Paim-1, an alpha-amylase inhibitor from Streptomyces olivaceoviridis, poses a problem of mixed chemistry. Its site sets a tryptophan beside an arginine in a loop, next to strands bearing tyrosines, threonines and a valine, so an antibody must accommodate rings, charge and hydroxyl groups close together. All structures and binding outcomes here come from computation rather than experiment.

Target: ASEPAPACVVMYESWRYTTAANNCADTVSVSVAYQDGATGPCATLPPGAVTTVGEGYLGEHGHPDHLALCPSS

Starting antibody Fv: VH: QVQLVQSGAEVKKPGSSVKVSCKASGYTFDDYAISWVRQAPGQGLEWIGGILPLYGRANYNAKFQGRVTITVDKSTTTAYMELSSLRSEDTAVYFCARDGDPSEPFGFAVWGQGTTVTVSS VL: DIQMTQSPSSLSASVGDRVTITCKASQSIYSVLAWYQQKPGKAPKFLIYAGTNRASGVPDRFSGSGSGTDFTLTISSLQPEDFATYFCQQHGYDDDTFGQGTKLEIK

H: and L: mark the antibody's heavy and light chains, each numbered sequentially, and target residues have no prefix. At the start, H:A33, H:W47, H:L52 and H:N59 surround W15, while H:D99 and L:D96 form salt bridges with R16.

## H:D99→Y

With H:D99→Y in CDR-H3, the model finds binding about as likely as before. The salt bridge to R16 goes, but tyrosine hydrogen-bonds to the arginine and lies against it and Y17, which may compensate. The aspartate stays.

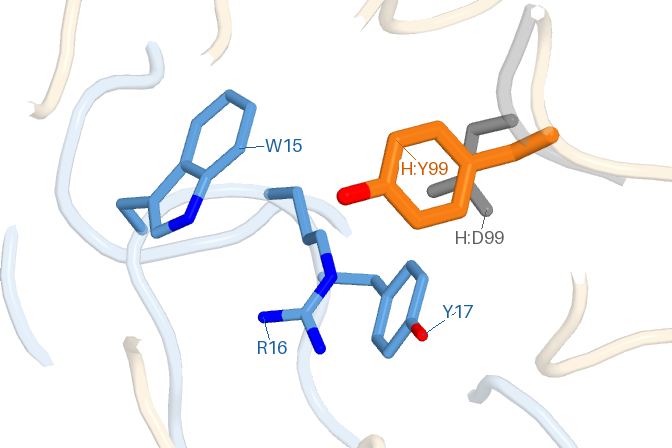
H:D99→Y beside W15, R16 and Y17, with the old side chain gray, the new one orange and target residues blue. Here and below, any dashes link polar atoms that lie close in one sampled model; the text follows the consensus of the predictions, so the two can differ.

## H:R57→V and H:F106→W

Pairing H:R57→V in CDR-H2 with H:F106→W in CDR-H3 probably makes binding less likely, by the model. Valine still touches L58 but cannot replace arginine's hydrogen bonds to the L58 and G59 backbone. Tryptophan trades T51 and T52 for Y12 and Y17. This mutant cannot separate the two effects, and neither substitution is kept.

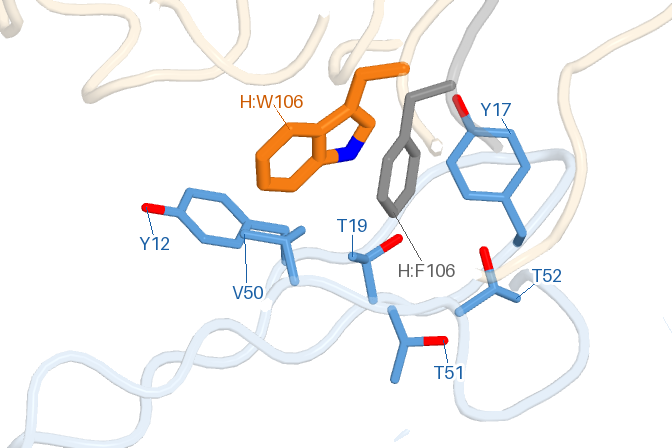
H:F106→W among Y12, Y17, T19, V50, T51 and T52.

## L:Y30→E

The CDR-L1 mutant L:Y30→E is more likely to bind, by the model, and becomes the best design so far. Tyrosine rests against V10 and Y12, whereas glutamate gives up V10 and adds a hydrogen bond to Y12. A carboxylate suits a phenolic hydroxyl, which may explain the gain, though a backbone hydrogen bond also appears between H:P102 and T52.

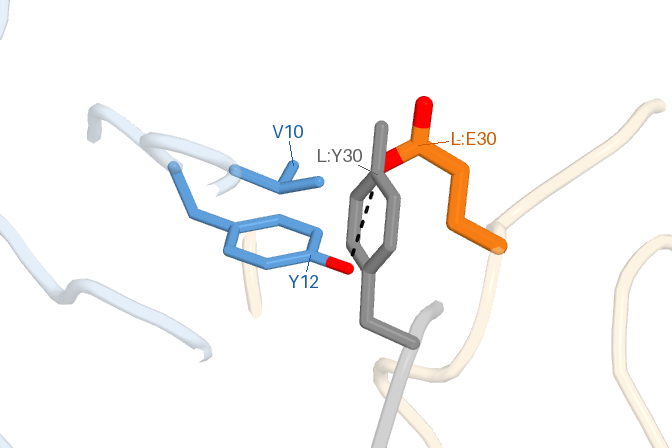
L:Y30→E with V10 and Y12.

## L:G92→L

Adding L:G92→L in CDR-L3 raises the modelled likelihood of binding and is carried forward. Glycine only grazes E13 and S14, while leucine reaches Y12, plausibly burying more of its ring. Nearby, L:D94 gains contact with W15.

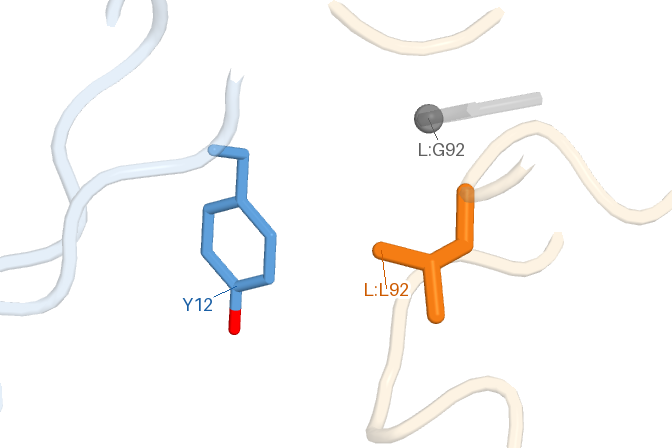
L:G92→L next to Y12.

## H:L52→D

H:L52→D, in CDR-H2, leaves the antibody less likely to bind in the model and is dropped. Leucine fits against W15, R16 and L58, but aspartate only brushes W15. Despite the nearby arginine, this spot appears to need nonpolar bulk more than negative charge.

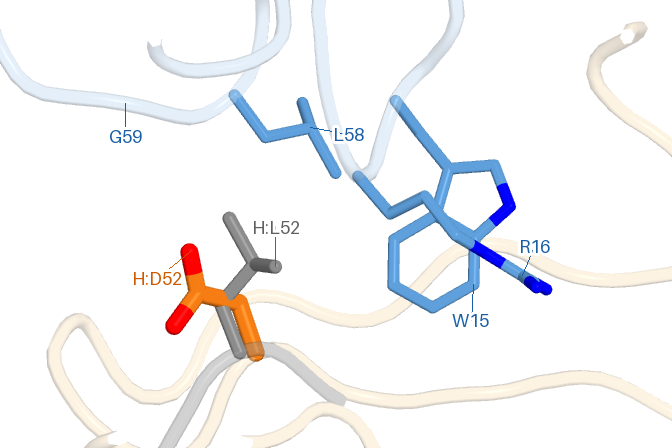
H:L52→D amid W15, R16, L58 and G59.

## H:P105→M

The predicted chance of binding hardly moves with H:P105→M in CDR-H3. Both this position and H:F106 lose contact with T19 and V50, and methionine finds no stable partner. New hydrogen bonds from the loop's backbone to T51 and T52 may offset this. Proline is retained.

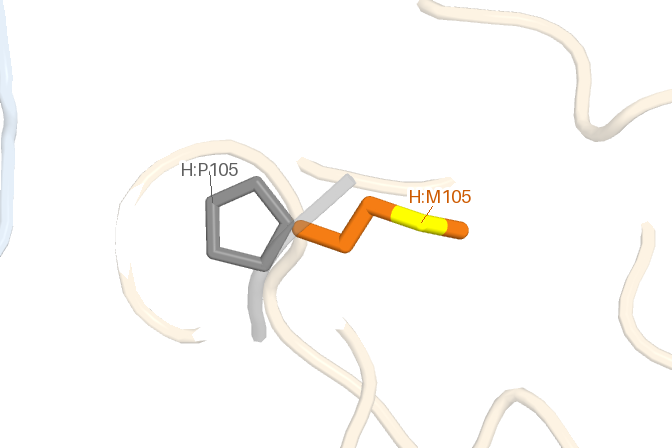
H:P105→M, with the old binder laid onto the new pose and no target residue close enough to draw.

## L:D96→V

By the model, the CDR-L3 mutant L:D96→V is about as likely to bind as the best design so far, which stands. Valine loses the salt bridge to R16 and makes no lasting contact. Perhaps H:D99 suffices for the charge, helped by new hydrogen bonds elsewhere to W15, Y17 and E60.

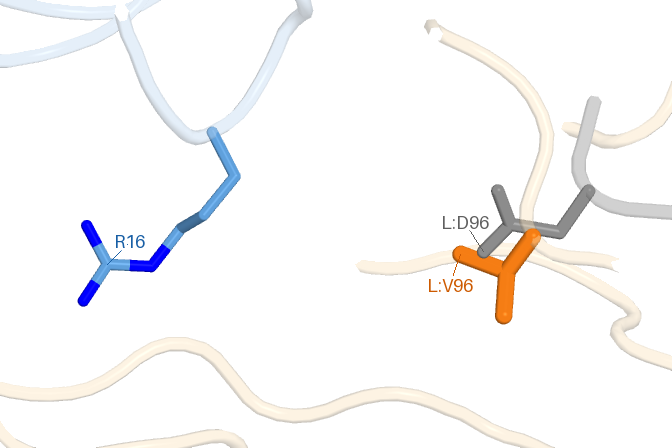
L:D96→V near R16.

## H:R57→H

H:R57→H in CDR-H2 makes binding neither more nor less likely in the model, and arginine remains. Histidine loses the G59 hydrogen bond and the packing against L58, but still bonds to the L58 backbone. A donor there may be enough.

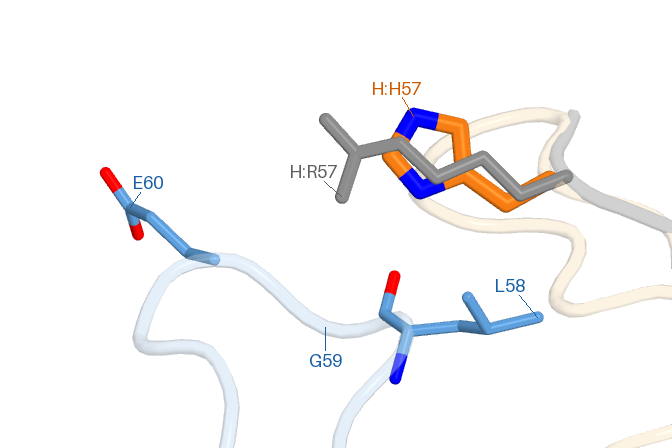
H:R57→H alongside L58, G59 and E60.

## H:F108→K

With H:F108→K in CDR-H3, binding becomes less likely, by the model, so the mutant is set aside. Phenylalanine scarcely meets R16, but lysine puts a positive charge close to it, and the H:D99 salt bridge disappears. Repulsion is a reasonable explanation.

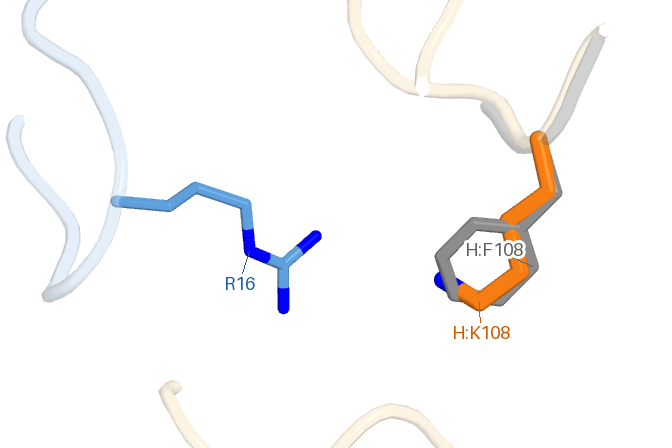
H:F108→K near R16.

## H:Y55→K and L:D94→Y

Together, H:Y55→K in CDR-H2 and L:D94→Y in CDR-L3 lower the predicted likelihood of binding, and neither is kept. Lysine touches E60 but loses tyrosine's hydrogen bond to E55 and its packing along E55 and G59. In the light chain, tyrosine bonds to W15 through its own backbone but lacks aspartate's hold on Y57. Either loss could be responsible.

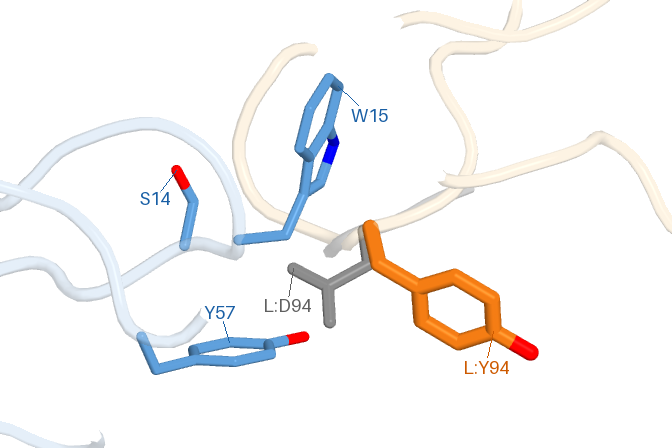
L:D94→Y with S14, W15 and Y57.

## L:S31→N and L:H91→T

Combining L:S31→N in CDR-L1 with L:H91→T in CDR-L3 makes binding slightly more likely, by the model, and both go forward. Serine has no consistent partner, whereas asparagine reaches V50, as L:E30 now does. Threonine gives up histidine's hydrogen bond and most of its contact with R16. These contacts do not establish which substitution helps.

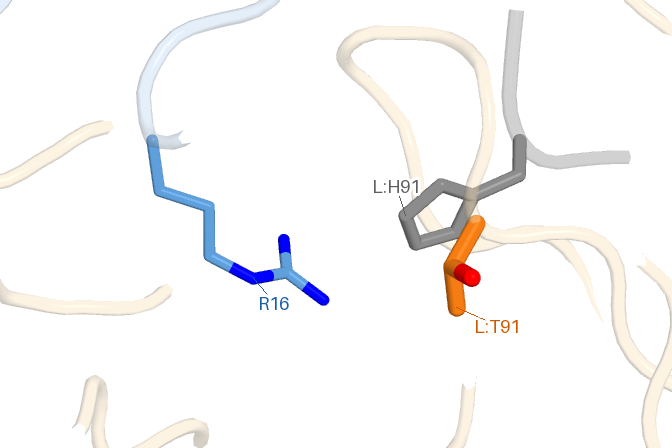
L:H91→T beside R16.

## L:N31→Y

The model rates L:N31→Y less likely to bind than the best design so far, so asparagine stays. The larger side chain meets Y12 instead of V50, while L:E30 loses A21 and H:D99 loses its hydrogen bond to Y17. Accommodating the ring may disturb the wider fit.

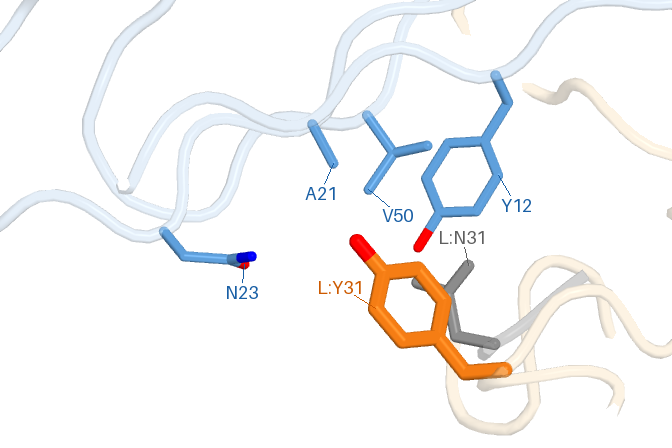
L:N31→Y with Y12, A21, N23 and V50, the old binder laid onto the new pose.

## H:F106→W

On its own, H:F106→W leaves the modelled chance of binding essentially unchanged and is not adopted. Phenylalanine here touches only V50, while tryptophan also covers T19, T51 and T52 and hydrogen-bonds to Y17. Losses elsewhere, including the bond from H:D99 to Y17, may cancel this. The result points toward H:R57→V as the earlier pair's liability, although the background differs.

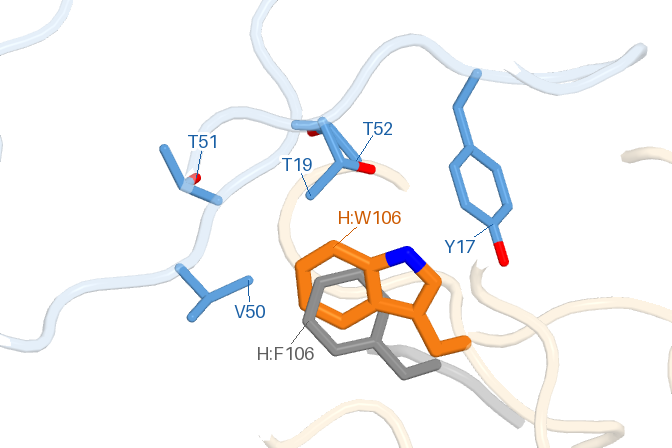
H:F106→W with Y17, T19, V50, T51 and T52.

## L:N31→S

Restoring serine through L:N31→S gives a mutant about equally likely to bind, by the model, and asparagine is retained. Contact with V50 fades, while H:F106 picks up T19 and T52. Asparagine thus seems dispensable, hinting that L:H91→T contributes to the earlier slight gain, for reasons the contacts do not reveal.

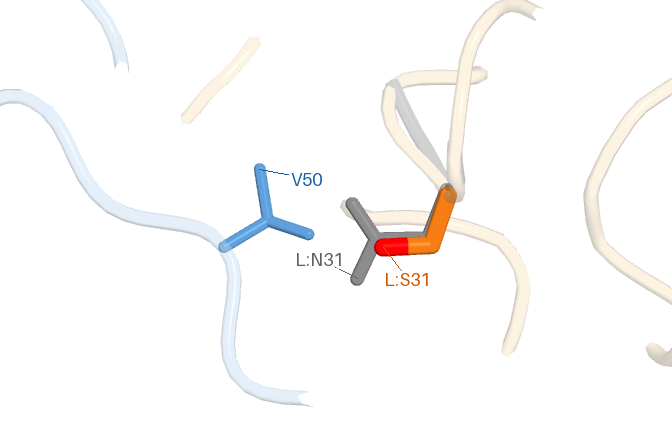
L:N31→S next to V50.

## H:N59→W

The CDR-H2 substitution H:N59→W makes the antibody less likely to bind, by the model, and is not kept. Asparagine rests against W15 alone, while tryptophan extends to Y57 and L58. Contacts around Y17 rearrange, however, and L:E30 loses both its hydrogen bond to Y12 and its contact with A21. The added bulk may shift the antibody at the light chain's expense.

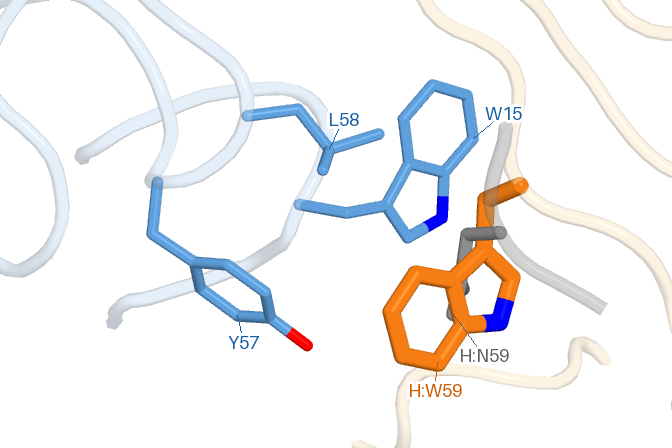
H:N59→W with W15, Y57 and L58.

## What the site asks for

The best design overall carries L:Y30→E, L:S31→N, L:H91→T and L:G92→L. By the model, it is far more likely to bind than the start, and its interface is predicted with confidence.

Final Fv: VH: QVQLVQSGAEVKKPGSSVKVSCKASGYTFDDYAISWVRQAPGQGLEWIGGILPLYGRANYNAKFQGRVTITVDKSTTTAYMELSSLRSEDTAVYFCARDGDPSEPFGFAVWGQGTTVTVSS VL: DIQMTQSPSSLSASVGDRVTITCKASQSIENVLAWYQQKPGKAPKFLIYAGTNRASGVPDRFSGSGSGTDFTLTISSLQPEDFATYFCQQTLYDDDTFGQGTKLEIK

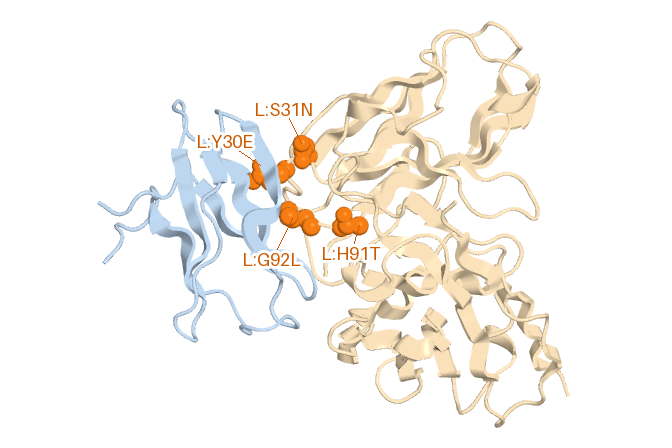
The final complex, with the target pale blue, the binder pale orange and side chains that differ from the start as orange spheres.

The predictions favor a light chain that engages Y12, with a hydrogen-bond acceptor at L:30 and an aliphatic side chain at L:92. They also favor nonpolar bulk at H:52 against W15 and L58, modest size at L:31 and H:59 and, tentatively, a donor at H:57. H:Y55 and L:D94 seem worth preserving, although they are tested only together. R16 is held by H:D99 and L:D96, and either acid can be replaced singly with little predicted cost.

The things to avoid are positive charge beside R16, an acid at H:52 and large rings at L:31 or H:59. Extra contact alone does not raise the predicted likelihood of binding.